# Designing an antibody against a Prevotella protein

The binder, an antibody Fv, covers a charged and aromatic helix, a largely hydrophobic strand and nearby residues on a nucleotidyltransferase domain-containing protein from Prevotella. All structures and binding outcomes here are computed, not measured.

Target: MEARLYGSEARGDARPDSDIDLLILVDQPTVTGKDEDAIFAPLYQLELQSGVIINPLIIPKSQWGANVSPFYINVENEGVVL

Starting design: VH: QVQLKQSDAELVKPGASVKISCKASGYSFIYYPIHWVKQKPEQGLDWIGYIILLYGEIKYNEKFKDKVTLTADKSSSTASMHLNSLTSEDSAVYFCKRGNGFRLYWGQGTTLTVSS VL: DILMTQSHKFMSTSVGDRVSITCKASQDIDKVLAWYQQKPGRSPKVLIYSASLRYTGVPDRFTGSGSGTDFTLTISNVQSEDLTDYFCQQYVDLPLTFGVGTKLELK

Co-folded model of the target and the binder:
């Protein structure tokens, strides 16, 4: 499992109240509700404690890059592996 | 921000077909599934299925597989649900929603009335 | 299919009271359960996810508990705006399934 920042936080131009855009690449070919819950629950707690909005996106690693979109290109160019 | 805007209420006759649409905005459309849910007042909520363009996946509740066809159009960021051979049992409010992900977004609902 | 059962279709309460709404799954769903509130003519609003975790913006008078098959939504200090419908949903397996709901009414 791999995590990347993207958006303003990755570019270094985030305002103090900016959302955190987080891409989560998982190794399995599909993502179940249980898998999502295990990943999202700690992020919800972090959001509540910090007051910062977190926007996570979970994608199977095998599907990342299968469609070359403007979004894919932007994240590949500016994303920060955590 | 993220919005799901559904098409207007429909009044149709038995035996007809209808298309209910859900236009998404404010996020990268292909990366999130759009789910569809049927609500009848005294029967609660039924999950119909989802569609996700990223890997071209469509899943149906077996209960609806012969009634419903789900489609999505990347260029318009619009998911659509096609219901065929309408009967009074199809009269309900239909919702689209963006997945069971971190943030849950629901459309406003589309009321379908099937009346002879 | 995983059947979600809410044994009480209606419950009566008074403003300021404490009420508990129950939901039972036909098989073990761990904690993979959400609670929703729905007002007439409106879309459902999520209150609780992962059985006990409060969604952002939800007042702390709403609490969720349980795991496995037995789940409870508790509303302390009931407010007049809380007198509406509540239902549970499992999201562990497809098809996704919902309880039929419990309507909270003024006593």

Binder residues are marked HC (heavy chain) or LC (light chain), and unmarked residues are the target's. Numbering is sequential along each chain.

## Trial 1

Problem: HC Tyr31 touches Leu57, Ile59, Trp64 and Phe71 and hydrogen-bonds to Ser69. HC Tyr55 meets Pro60 and Gln63, and LC Val32 meets Gly33 and Lys34. How does combining HC Tyr31→Phe, HC Tyr55→Ser and LC Val32→Ala compare with the start?

Solution: Predicted affinity falls short. No reliable pose emerges, but losing a hydroxyl and shrinking two contacting side chains may loosen the fit.

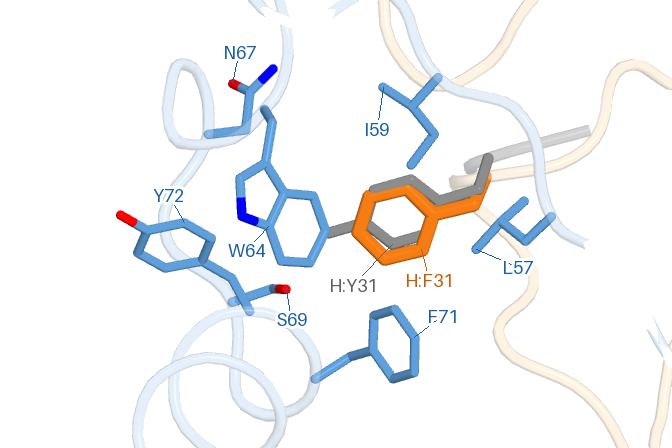
HC Tyr31→Phe near Leu57, Ser69 and Phe71, with the old side chain gray, the new orange and the target blue. Throughout, dashed lines are the polar contacts of just the one model drawn; a bond that most other predictions lack is treated as absent in the text.

## Trial 2

Problem: HC Gly101 and HC Phe102 make backbone hydrogen bonds to Tyr44, and the phenylalanine contacts Phe40, Leu43, Tyr44 and Pro56. LC Val92 grazes Gly33. Would skipping HC Gly101→Tyr, HC Phe102→Arg and LC Val92→Asp mean missing a better binder?

Solution: No, predicted binding is about the same, so the start stays. HC Arg102 pairs with Glu47 and LC Asp92 with Lys34, perhaps offset by LC Asp30 losing Lys34 and LC Tyr49 losing Tyr44.

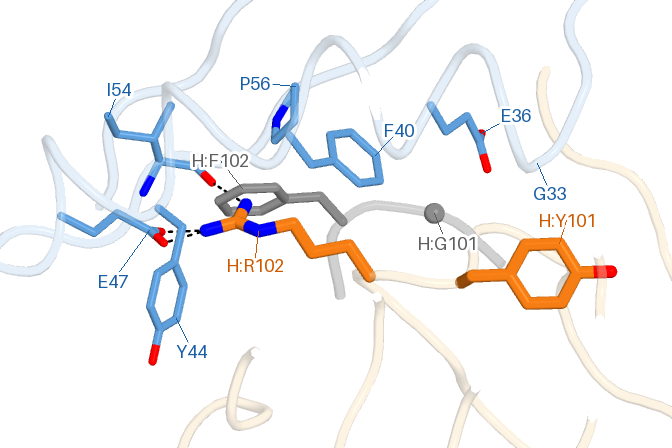
HC Gly101→Tyr and HC Phe102→Arg near Phe40, Tyr44 and Glu47.

## Trial 3

Problem: HC Tyr32 rests on Leu57, while HC Arg103 salt-bridges Glu47 and hydrogen-bonds to the target's Ile54 backbone. Is binding worse after HC Tyr32→Asp and HC Arg103→Thr?

Solution: Yes, it is predicted to be worse. The pose is uncertain, but short, neutral threonine cannot keep the salt bridge, and aspartate probably suits Leu57 poorly.

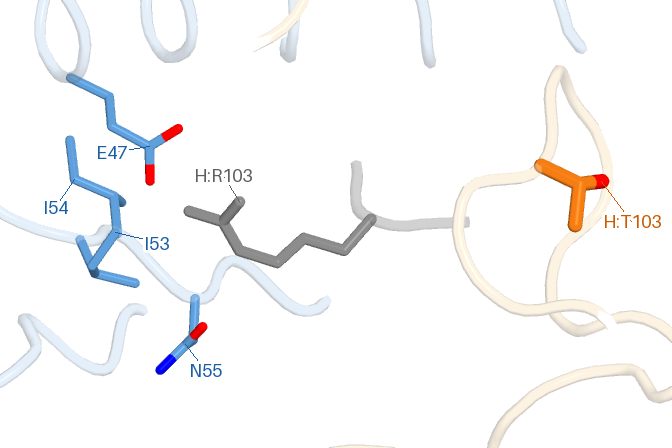
HC Arg103→Thr overlaid on the earlier pose, near Glu47 and Ile54.

## Trial 4

Problem: HC Gly101 bonds to Tyr44, LC Val32 touches Gly33 and Lys34, and LC Tyr91 hydrogen-bonds to Asp37. How do HC Gly101→Pro, LC Val32→Gln and LC Tyr91→His affect the design?

Solution: It is expected to underperform the current lead. There is no dependable pose, though proline may distort the loop and histidine may not reach Asp37.

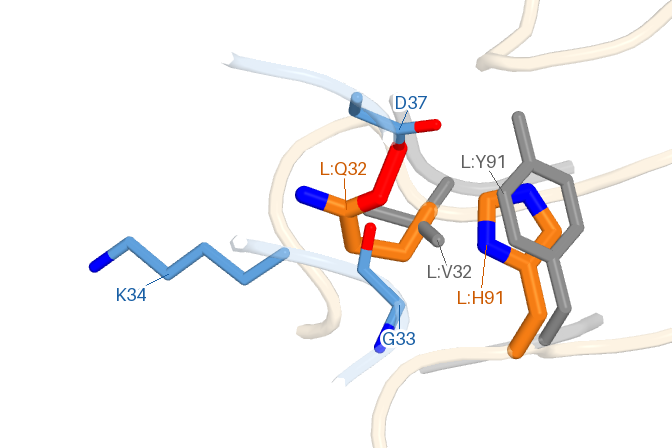
LC Val32→Gln and LC Tyr91→His beside Gly33, Lys34 and Asp37.

## Trial 5

Problem: HC Ser28 touches Phe71, HC Tyr55 meets Pro60 and Gln63, HC Gly101 bonds to Tyr44, and LC Val92 brushes Gly33. Is combining HC Ser28→Asp, HC Tyr55→Ile, HC Gly101→Pro and LC Val92→Asp an upgrade or a downgrade?

Solution: A predicted downgrade. With the pose unresolved, the proline and the lost aromatic ring are only suspects.

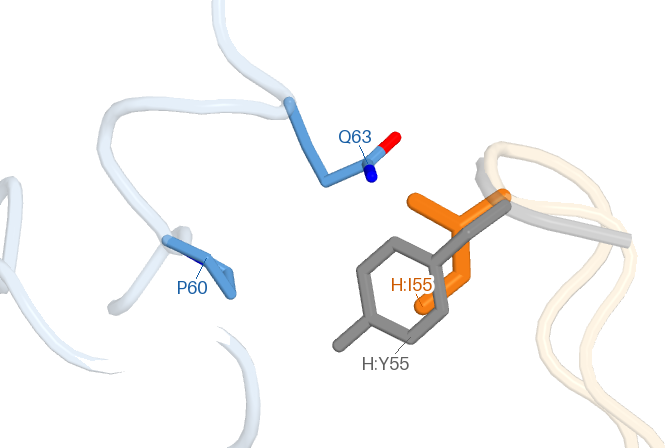
HC Tyr55→Ile overlaid on the earlier pose, beside Pro60 and Gln63.

## Trial 6

Problem: HC Tyr32→Lys, HC Tyr55→Val, LC Tyr49→Asn and LC Tyr91→Ile replace residues lying against Leu57, Pro60, Tyr44 and Asp37, respectively. How does this variant compare with the current lead?

Solution: Its computed binding is weaker. It cannot be placed reliably, but removing four rings plausibly sacrifices much packing.

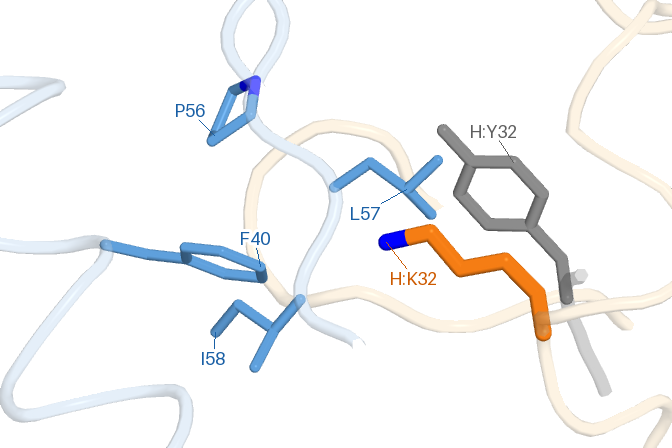
HC Tyr32→Lys near Phe40, Pro56 and Leu57.

## Trial 7

Problem: HC Ile30 skims Asn67, HC Tyr55 meets Pro60, HC Arg103 pairs with Glu47, and LC Val92 grazes Gly33. Would discarding HC Ile30→Ser, HC Tyr55→Asn, HC Arg103→Tyr and LC Val92→Leu forfeit a better binder?

Solution: No, predicted binding declines sharply. No trustworthy pose results, though losing the charge facing Glu47 may contribute.

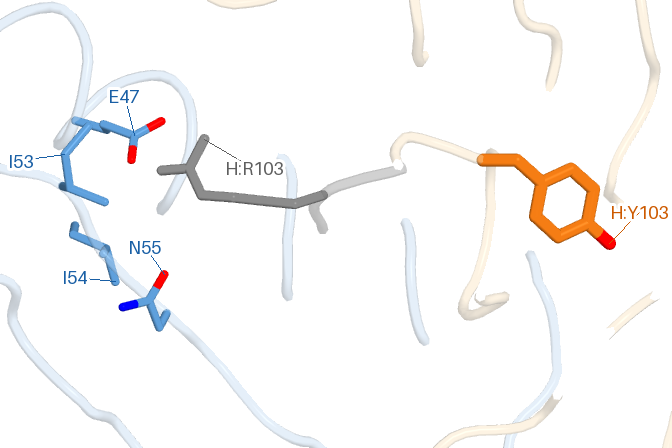
HC Arg103→Tyr overlaid on the earlier pose, near Glu47 and Ile54.

## Trial 8

Problem: HC Tyr31 lies against the hydrophobic patch around Phe71, LC Val32 against Gly33 and Lys34, and LC Leu53 against Ala41. Is binding worse after HC Tyr31→Trp, LC Val32→Asp and LC Leu53→Tyr?

Solution: Yes, far worse in the prediction. Contacts are uncertain, but larger rings may crowd the interface, and Asp37 may repel the new aspartate.

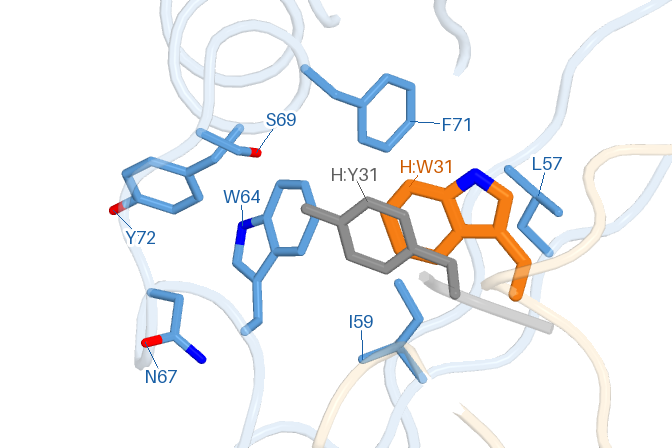
HC Tyr31→Trp near Leu57, Trp64 and Phe71.

## Trial 9

Problem: HC Arg103 holds Glu47 and the target's Ile54 backbone, LC Val92 brushes Gly33, and HC Gly56 and LC Leu96 lack steady contacts. What is the effect of HC Gly56→Asp, HC Arg103→Lys, LC Val92→Gly and LC Leu96→Tyr?

Solution: The variant is predicted to outperform the current lead and replaces it. HC Lys103 keeps both interactions, and LC Tyr96 hydrogen-bonds to the Gly33 backbone, perhaps helped by the room glycine leaves. That may outweigh the lost salt bridge between LC Asp30 and Lys34. HC Asp56 finds no lasting partner.

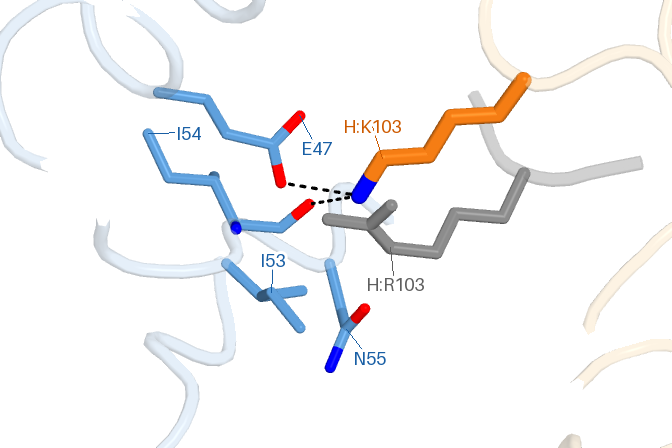
HC Arg103→Lys near Glu47, Ile54 and Asn55.

## Trial 10

Problem: HC Tyr31 now touches Leu57 and Phe71, and HC Leu54 touches Ile59. Is HC Tyr31→Met with HC Leu54→Ile an upgrade or a downgrade?

Solution: A large predicted upgrade, and both mutations are kept. HC Met31 retains Phe71, while HC Ile54 spans Leu57, Ile59 and Phe71. A flexible side chain beside a branched one may fit this hydrophobic patch more snugly. Elsewhere, LC Tyr49 gains a hydrogen bond to Gln45, and LC Gly92 a backbone bond to Gly33.

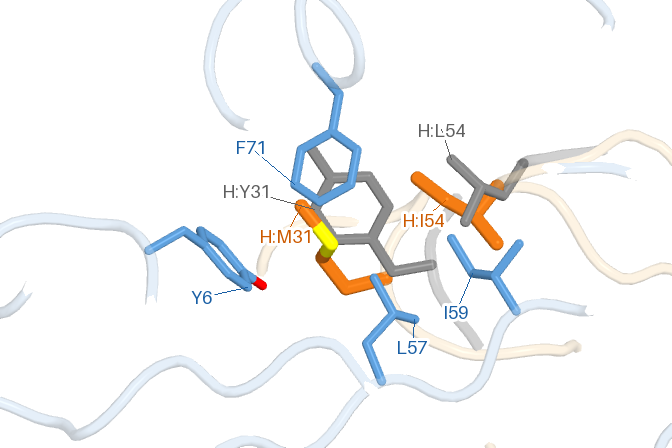
HC Tyr31→Met and HC Leu54→Ile beside Leu57, Ile59 and Phe71.

## Trial 11

Problem: LC Ser50 hydrogen-bonds to Asp37 and LC Tyr96 to Gly33. LC Leu53 skims Gln45, and LC Leu94 has no steady contact. How does combining LC Ser50→Gly, LC Leu53→Tyr, LC Leu94→Gly and LC Tyr96→Trp compare with the current lead?

Solution: Modelled affinity falls far short. Both hydrogen bonds vanish with their hydroxyls, a likely cause, and neither new ring engages the target.

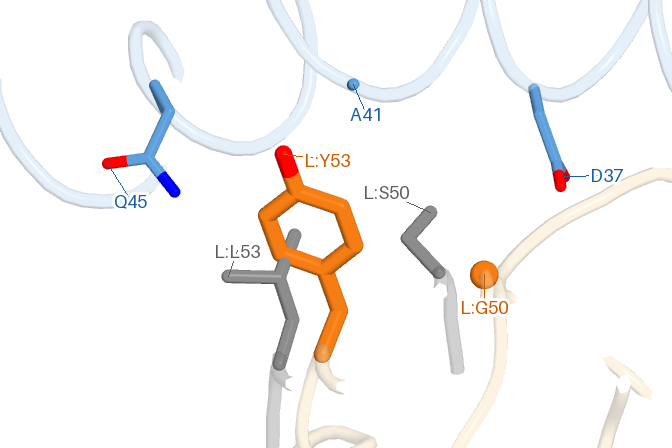
LC Ser50→Gly and LC Leu53→Tyr near Asp37, Ala41 and Gln45.

## Trial 12

Problem: HC Met31 and HC Ile54 share the hydrophobic patch, while HC Lys103 contacts Tyr44, Glu47 and the target's Ile54. Would omitting HC Met31→Phe, HC Ile54→Leu and HC Lys103→Arg mean missing a better binder?

Solution: No, computed binding declines. HC Phe31 gains Leu57 as HC Leu54 loses it. HC Arg103 keeps only Glu47, suggesting that lysine fits this arrangement better, though its effect is not isolated.

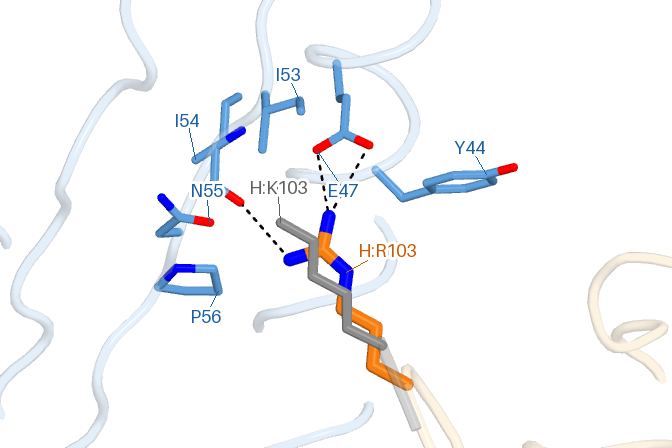
HC Lys103→Arg near Tyr44, Glu47 and Ile54.

## Trial 13

Problem: HC Ser28 and HC Gly101 now lack stable contacts, and LC Leu53 only grazes Gln45. Is binding worse after HC Ser28→Asp, HC Gly101→Leu and LC Leu53→Pro?

Solution: No, it is predicted to improve, and all three carry forward. None steadily touches the target, so their own contacts cannot explain this. The loops may settle differently, since the LC Thr56 backbone now bonds to Tyr44 and LC Tyr96 presses against Gly33.

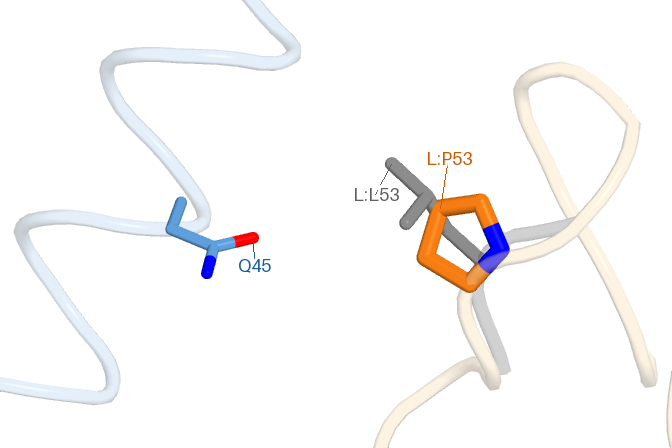
LC Leu53→Pro near Gln45.

## Trial 14

Problem: HC Lys59 touches Thr30, and HC Asn100 hydrogen-bonds to Glu36. HC Phe102 covers Asp37, Phe40 and Ala41, and LC Tyr49 covers Ala41 and Tyr44. How do HC Lys59→Ser, HC Asn100→Gly, HC Phe102→Ile and LC Tyr49→Gln affect the design?

Solution: It is expected to underperform the current lead badly. HC Ile102 reaches Phe40 and Tyr44, but the other three lose most or all contact, probably weakening the hold on the helix.

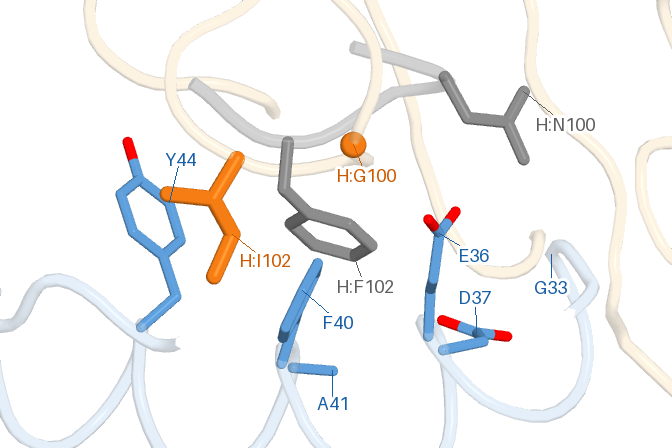
HC Phe102→Ile and HC Asn100→Gly near Glu36, Phe40 and Tyr44.

## Trial 15

Problem: HC Tyr55 lies on Ile59, Pro60 and Gln63, and LC Tyr49 on Ala41 and Tyr44. LC Ser50 bonds to Asp37 and LC Tyr96 to Gly33. Is combining HC Tyr55→Arg, LC Tyr49→Asn, LC Ser50→Arg and LC Tyr96→Phe an upgrade or a downgrade?

Solution: A steep predicted downgrade. HC Arg55 bonds to the Ile58 backbone and LC Arg50 salt-bridges Asp37, but LC Asn49 and LC Phe96 disengage. The new polar contacts apparently cannot replace three tyrosines.

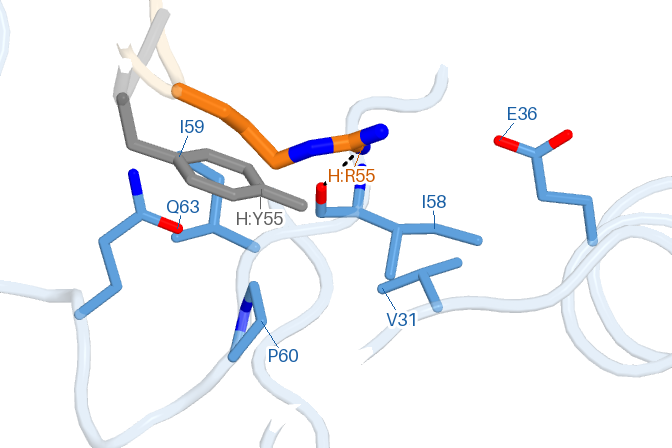
HC Tyr55→Arg near Ile58, Ile59, Pro60 and Gln63.

## What does this target want?

The best design comes from trial 13, includes the mutations of trials 9 and 10, and is predicted to bind far better than the start.

Final design: VH: QVQLKQSDAELVKPGASVKISCKASGYDFIMYPIHWVKQKPEQGLDWIGYIILIYDEIKYNEKFKDKVTLTADKSSSTASMHLNSLTSEDSAVYFCKRGNLFKLYWGQGTTLTVSS VL: DILMTQSHKFMSTSVGDRVSITCKASQDIDKVLAWYQQKPGRSPKVLIYSASPRYTGVPDRFTGSGSGTDFTLTISNVQSEDLTDYFCQQYGDLPYTFGVGTKLELK

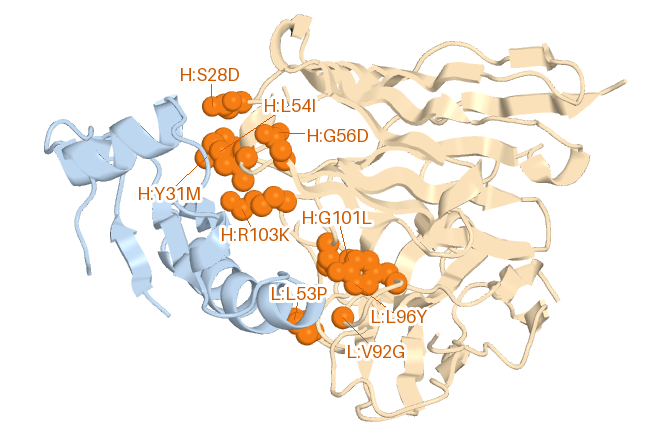
The final complex, with the target pale blue, the binder pale orange and mutated side chains as orange spheres.

Mutations always came in groups, so individual preferences are inferences. On the hydrophobic patch, the predictions favor nonpolar HC Met31 and HC Ile54, with aromatic HC Tyr55 against Pro60. Along the helix they favor rings at HC Phe102 and LC Tyr49, a positive HC Lys103 facing Glu47, and hydrogen-bond donors for the other acids: HC Asn100 for Glu36, and LC Ser50 and LC Tyr91 for Asp37. At the Gly33 backbone, they favor tiny LC Gly92 and the hydroxyl of LC Tyr96.

They disfavor variants that neutralize HC position 103, put proline at HC position 101 or tyrosine at LC position 53, or strip several interface tyrosines at once.